# Side-chain replacements in a minibinder against RNA polymerase subunit omega

The target is DNA-directed RNA polymerase subunit omega from Staphylococcus epidermidis.

Target sequence: MLNPPLNQLTAKVNSKYLIATTAAKRARELDERRETALLDQYHSSKPVGKALEEIADGKIEPVVPKEYLG

Starting binder sequence: SKKEKIEKLIAFFGSDEFEEKAQKIIDAMRAEGYSEEEVAIIDAIADTKSPETRKNIFRLLAKGMDEKLIKILLAVMRQ

All structures, and all verdicts on whether a change helps, harms or maintains binding, are computed rather than measured.

## The binder's loop and its flanking helices

The first step changes the binder from D to Y at position 47 and L to I at position 60, and is predicted to be deleterious. In the starting design, loop residue D47 hydrogen-bonds to target S44 and S45, while L60 in helix 4 rests against target I19, I55 and A56. The variant cannot be placed reliably, so the cause is unclear. The starting design remains the current lead.

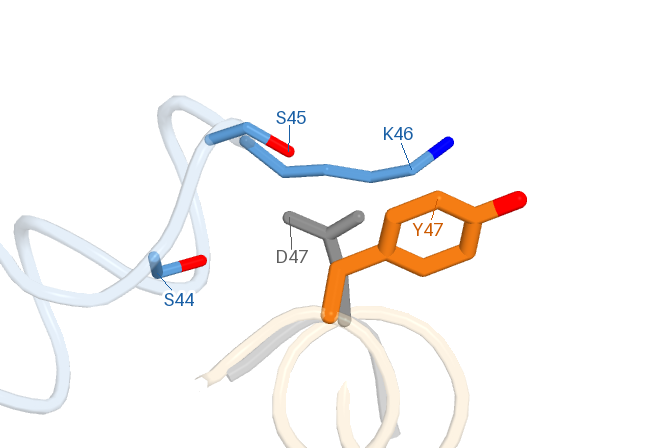
D to Y at position 47 beside target S44, S45 and K46, with the old side chain gray, the new one orange and target residues blue. Only one of the repeated predictions is pictured each time, with dashes for its possible hydrogen bonds; the discussion ignores those that don't recur across predictions.

With E to D at position 38 and T to I at position 48, predicted binding is much weaker, and the pair is dropped. Binder E38 lies against target Y17, and binder T48 against target H43. The replacements shorten one side chain and remove the other's hydroxyl, but no dependable structure shows which matters.

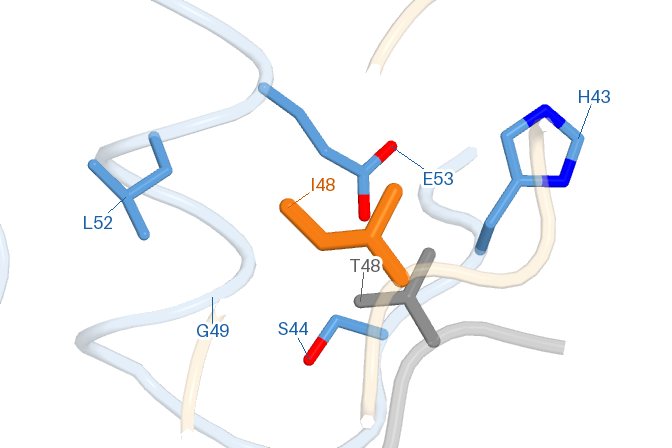
T to I at position 48, near target H43, S44 and E53.

The next step combines D to N at position 27, A to G at position 44 and L to K at position 60, and the modelled interface improves. Position 27 makes no lasting contact. Glycine only grazes target V48, where alanine packs, and lysine keeps just target I55 from leucine's partners. Meanwhile, hydrogen bonds form from binder D47 to the target K46 backbone and from binder T48 to target S44, which D47 releases. Removing the methyl group at 44 may let the loop settle differently. All three replacements are kept.

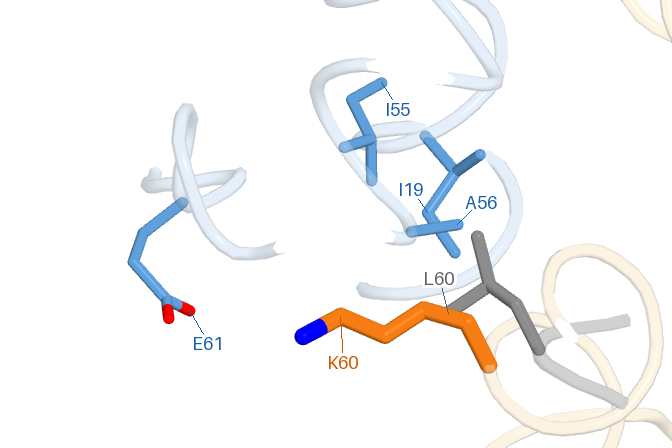
L to K at position 60, near target I19, I55 and A56.

Introducing E to Q at position 38, D to V at position 47 and I to L at position 57 is predicted to diminish binding sharply. Valine cannot reproduce aspartate's hydrogen bonds to target S45 and K46, and leucine alters the shape presented to target L52 and A56. Without a trustworthy placement, none of the three can be singled out, and the current lead stands.

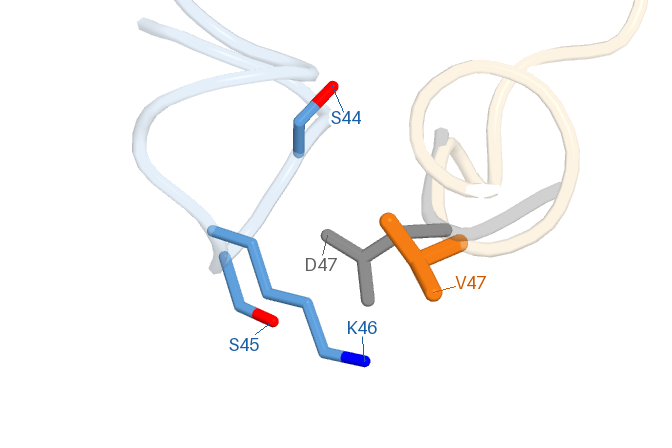
D to V at position 47, superimposed on the earlier pose beside target S44, S45 and K46.

## Around target K16 to A20 and H43 to E53

Together, A to N at position 40 and G to Q at position 64 are predicted to be beneficial, and both are retained. Position 40 only brushes target V48 in either form. Where glycine scarcely reaches the target, binder Q64 packs against target I19 and hydrogen-bonds to the backbone of target L18 and I19. An amide on a long side chain suits exposed backbone, making Q64 the likelier contributor.

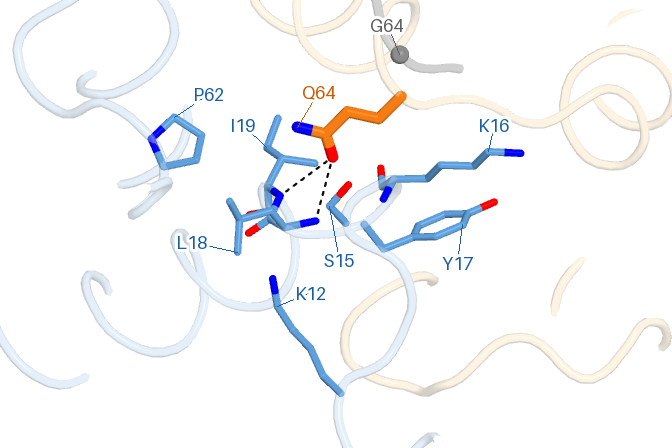
G to Q at position 64, with target S15 to I19.

Adding I to V at position 41 and T to N at position 48 makes the design more likely to bind, by the model. The smaller valine keeps contact with target A20 and adds target L52. Asparagine, which can both donate and accept hydrogen bonds, preserves the bond to target S44, forms another to target E53 and lies against target H43. Both enter the current lead.

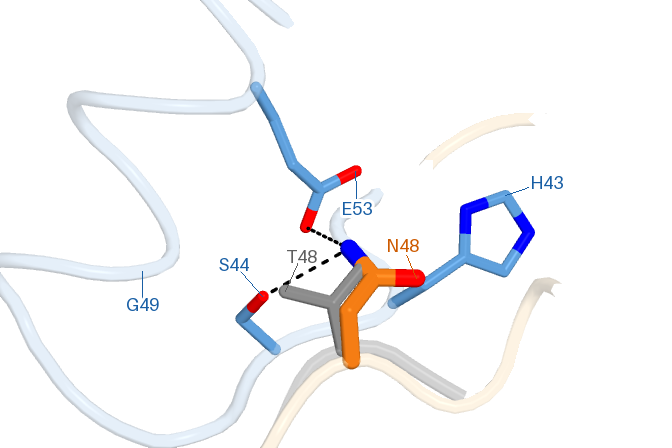
T to N at position 48, among target H43, S44, G49 and E53.

After N to V at position 40 and V to I at position 41, the modelled interface deteriorates, and neither is kept. Binder V40 now packs against target V48, but the restored isoleucine trades target L52 for target I19. Read with the preceding step, this suggests that valine fits position 41 better.

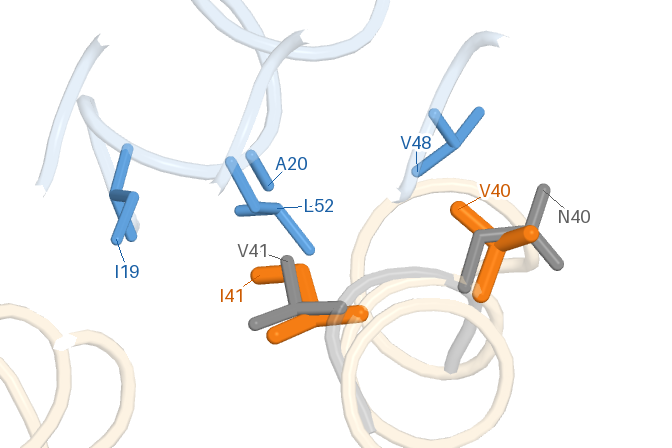
V to I at position 41 and N to V at position 40, with target I19, A20, V48 and L52.

The pairing of E to D at position 36 and D to Q at position 66 is predicted to be deleterious and is set aside. Position 36 has no stable partner either way. Binder D66 forms a salt bridge with target K16 and a hydrogen bond with target Y17, and neutral glutamine keeps neither. Binder Q64 also loses its bonds to the target backbone, so the disturbance appears to spread.

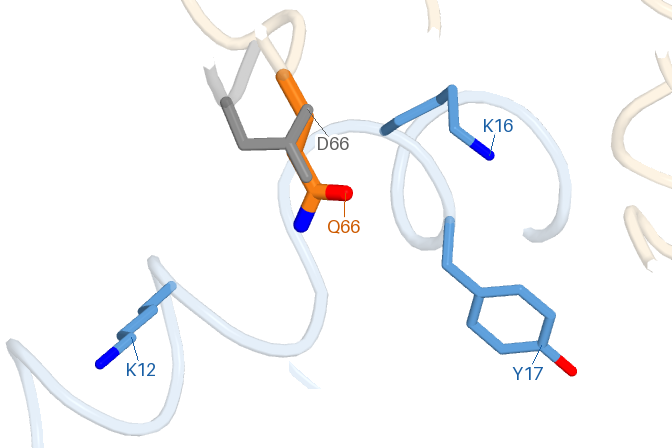
D to Q at position 66, near target K12, K16 and Y17.

A step with N to Y at position 48 and L to A at position 69 leaves predicted binding far weaker, and the current lead is unchanged. No reliable complex emerges. Tyrosine may be too bulky for asparagine's place by target S44 and E53, while alanine probably cannot reach target Y17 as leucine does.

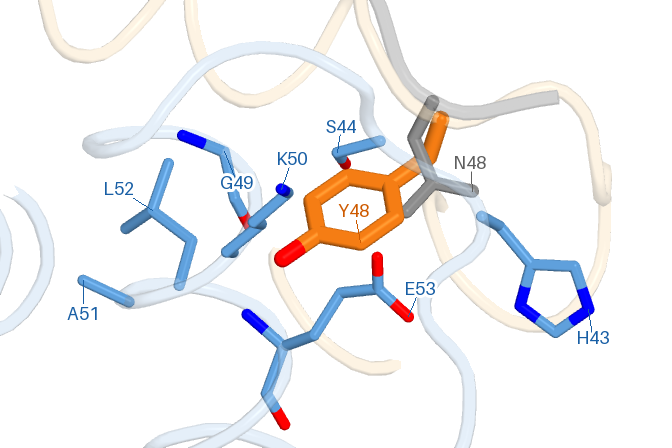
N to Y at position 48, overlaid on the earlier pose near target H43, S44 and E53.

## Helix 3 and the surface from target V13 to A24

The combination of E to P at position 19, Y to E at position 34, E to L at position 38 and N to R at position 56 is predicted to boost binding. Binder position 19 stays off the interface, and position 34 loses contact with target Y17. Binder L38 gives up glutamate's hydrogen bonds to target S15 and K16 but remains on target Y17, whose ring suits a nonpolar neighbour. Binder R56 settles against target A56, and binder E37 gains a hydrogen bond to target T21. All four are carried forward, their separate effects unresolved.

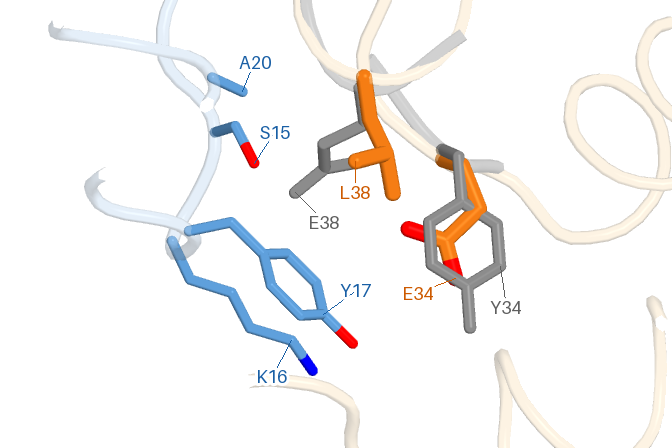
E to L at position 38 and Y to E at position 34, with target S15, K16, Y17 and A20.

With E to M at position 37, L to I at position 38 and K to Y at position 49, the design is far less likely to bind, by the model, and is discarded. Methionine lacks the carboxylate that links binder E37 to target S15 and T21, and isoleucine branches differently beside target Y17. Tyrosine might disturb the backbone pairing of binder K49 with target H43. The variant's placement is too uncertain to separate these possibilities.

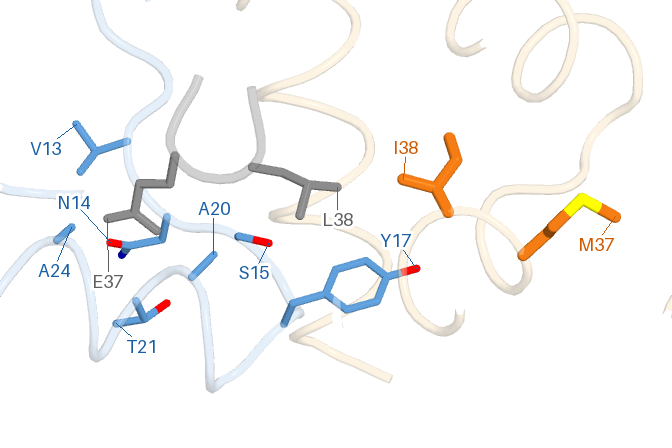
E to M at position 37 and L to I at position 38, overlaid on the earlier pose near target S15, Y17 and T21.

Combining E to D at position 37, K to L at position 60 and D to S at position 66 is predicted to be roughly neutral, so the current lead stays. The shorter D37 touches only target A20, and serine loses the salt bridge to target K16 while still bonding to target Y17. Leucine regains the nonpolar patch of target I19, I55 and A56, perhaps offsetting those losses.

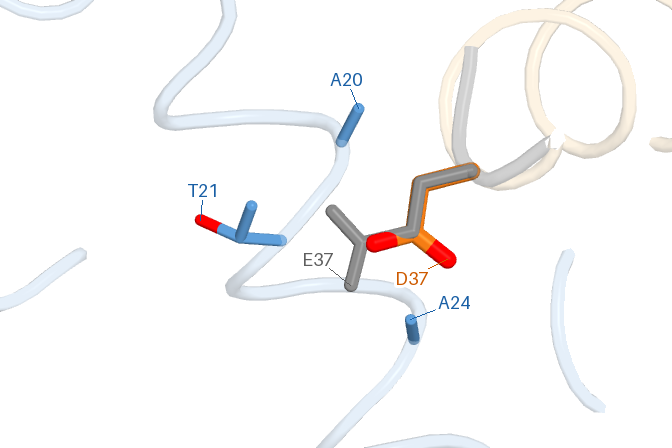
E to D at position 37, with the old binder superimposed on the new pose near target A20, T21 and A24.

## The loop and helix 4 revisited

Under V to T at position 41, K to Y at position 49 and L to V at position 61, the modelled interface deteriorates severely, and none is retained. No credible arrangement is found. Threonine would bring a hydroxyl to nonpolar target A20 and L52, and valine shortens a side chain already at the limit of reaching target Y17 and I19. Tyrosine at 49 again accompanies a large predicted loss, which casts suspicion on it.

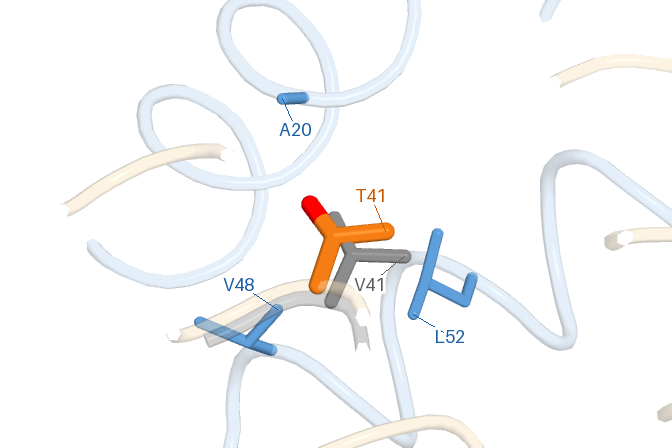
V to T at position 41, beside target A20, V48 and L52.

With D to F at position 47 and S to D at position 50, predicted binding is about unchanged, and the pair is not adopted. Phenylalanine forfeits aspartate's hydrogen bonds but still leans on target K46, and position 50 stays against target H43. A new bond from the binder G44 backbone to target S44 may compensate. The hydrogen bonds of binder D47 thus seem dispensable here, and their loss need not explain the earlier results at this position.

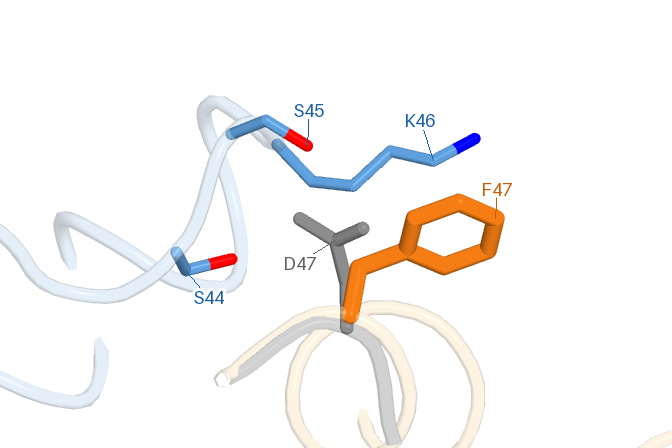
D to F at position 47, beside target S44, S45 and K46.

The set of L to I at position 38, N to W at position 48, K to G at position 60 and Q to V at position 64 is predicted to be strongly deleterious and is rejected. Lacking a reliable structure, explanations are tentative. Tryptophan may crowd the site by target S44 and E53, glycine may destabilize helix 4, and valine's side chain cannot hydrogen-bond to the backbone of target L18 and I19.

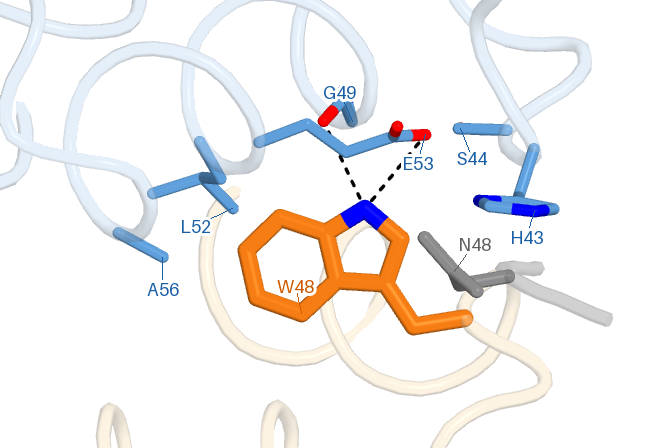
N to W at position 48, near target H43, S44 and E53.

Changing R to Q at position 56 and L to E at position 61 is predicted to diminish binding, so the current lead holds. Glutamine still contacts target A56, but glutamate places a charge against hydrophobic target I19. Binder Q64 shifts its backbone partners from target L18 and I19 to target K16, and binder D66 loses a hydrogen bond to target Y17, suggesting that the charge unsettles its neighbours.

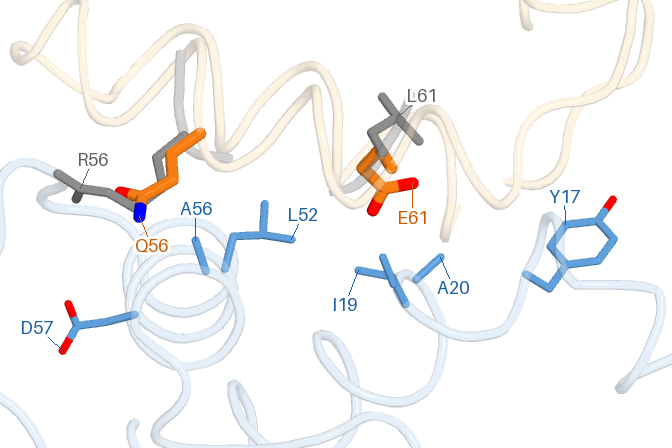
L to E at position 61 and R to Q at position 56, with target Y17, I19 and A56.

With I to L at position 45 and K to Q at position 49, predicted binding is stronger, and both are kept. Leucine packs against target L52, which isoleucine only skims. Position 49 gives up its backbone pairing with target H43, and glutamine instead hydrogen-bonds to target E53 and the target G49 backbone. These gains appear to outweigh lost bonds elsewhere, including that from binder N48 to target S44.

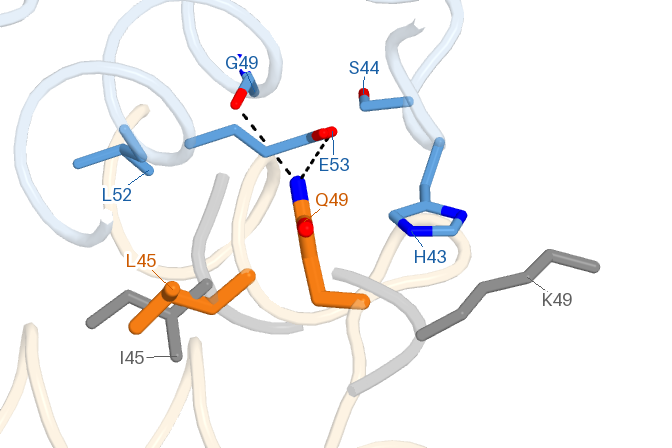
K to Q at position 49 and I to L at position 45, with the old binder superimposed on the new pose near target H43, G49, L52 and E53.

## The interface as a whole

This step yields the best design overall, with a confidently modelled interface and far stronger predicted binding than the start.

Final binder sequence: SKKEKIEKLIAFFGSDEFPEKAQKIINAMRAEGESEELVNVIDGLADNQSPETRKRIFRKLAKQMDEKLIKILLAVMRQ

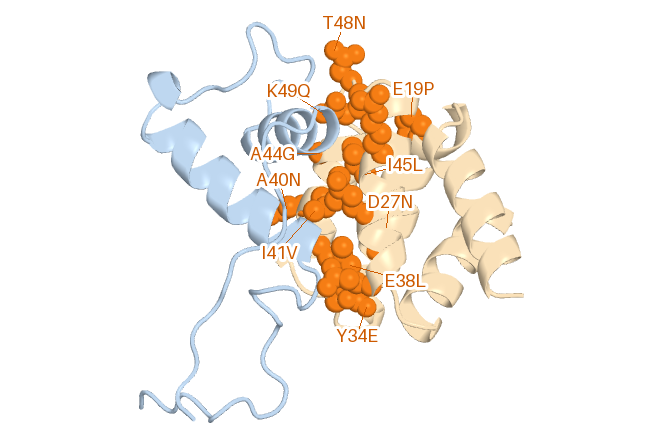
The final complex, with the target pale blue, the binder pale orange and side chains that differ from the start as orange spheres.

The predictions favor a nonpolar centre with polar contacts at either end, although no replacement is tested alone. In the centre, binder V41, L45 and I57 cover target I19, A20, L52, I55 and A56, flanked by the long side chains of binder R56 and K60. Leucines at binder positions 38, 61 and 69 surround target Y17. At that end, the models prefer glutamine at 64 to bond with the backbone around target L18, and aspartate at 66 for target K16 and Y17, while binder E37 reaches the target S15 backbone. At the other end, they favor amides at 48 and 49 for target H43, G49 and E53. The acids at binder positions 37, 47 and 66 appear exchangeable in some combinations.

The same predictions argue against hydrophobic or aromatic residues at binder position 48, tyrosine at 49, isoleucine at 38, and polar or charged groups at 41 and 61. They also disfavor changes that pull binder Q64 away from the backbone of target L18.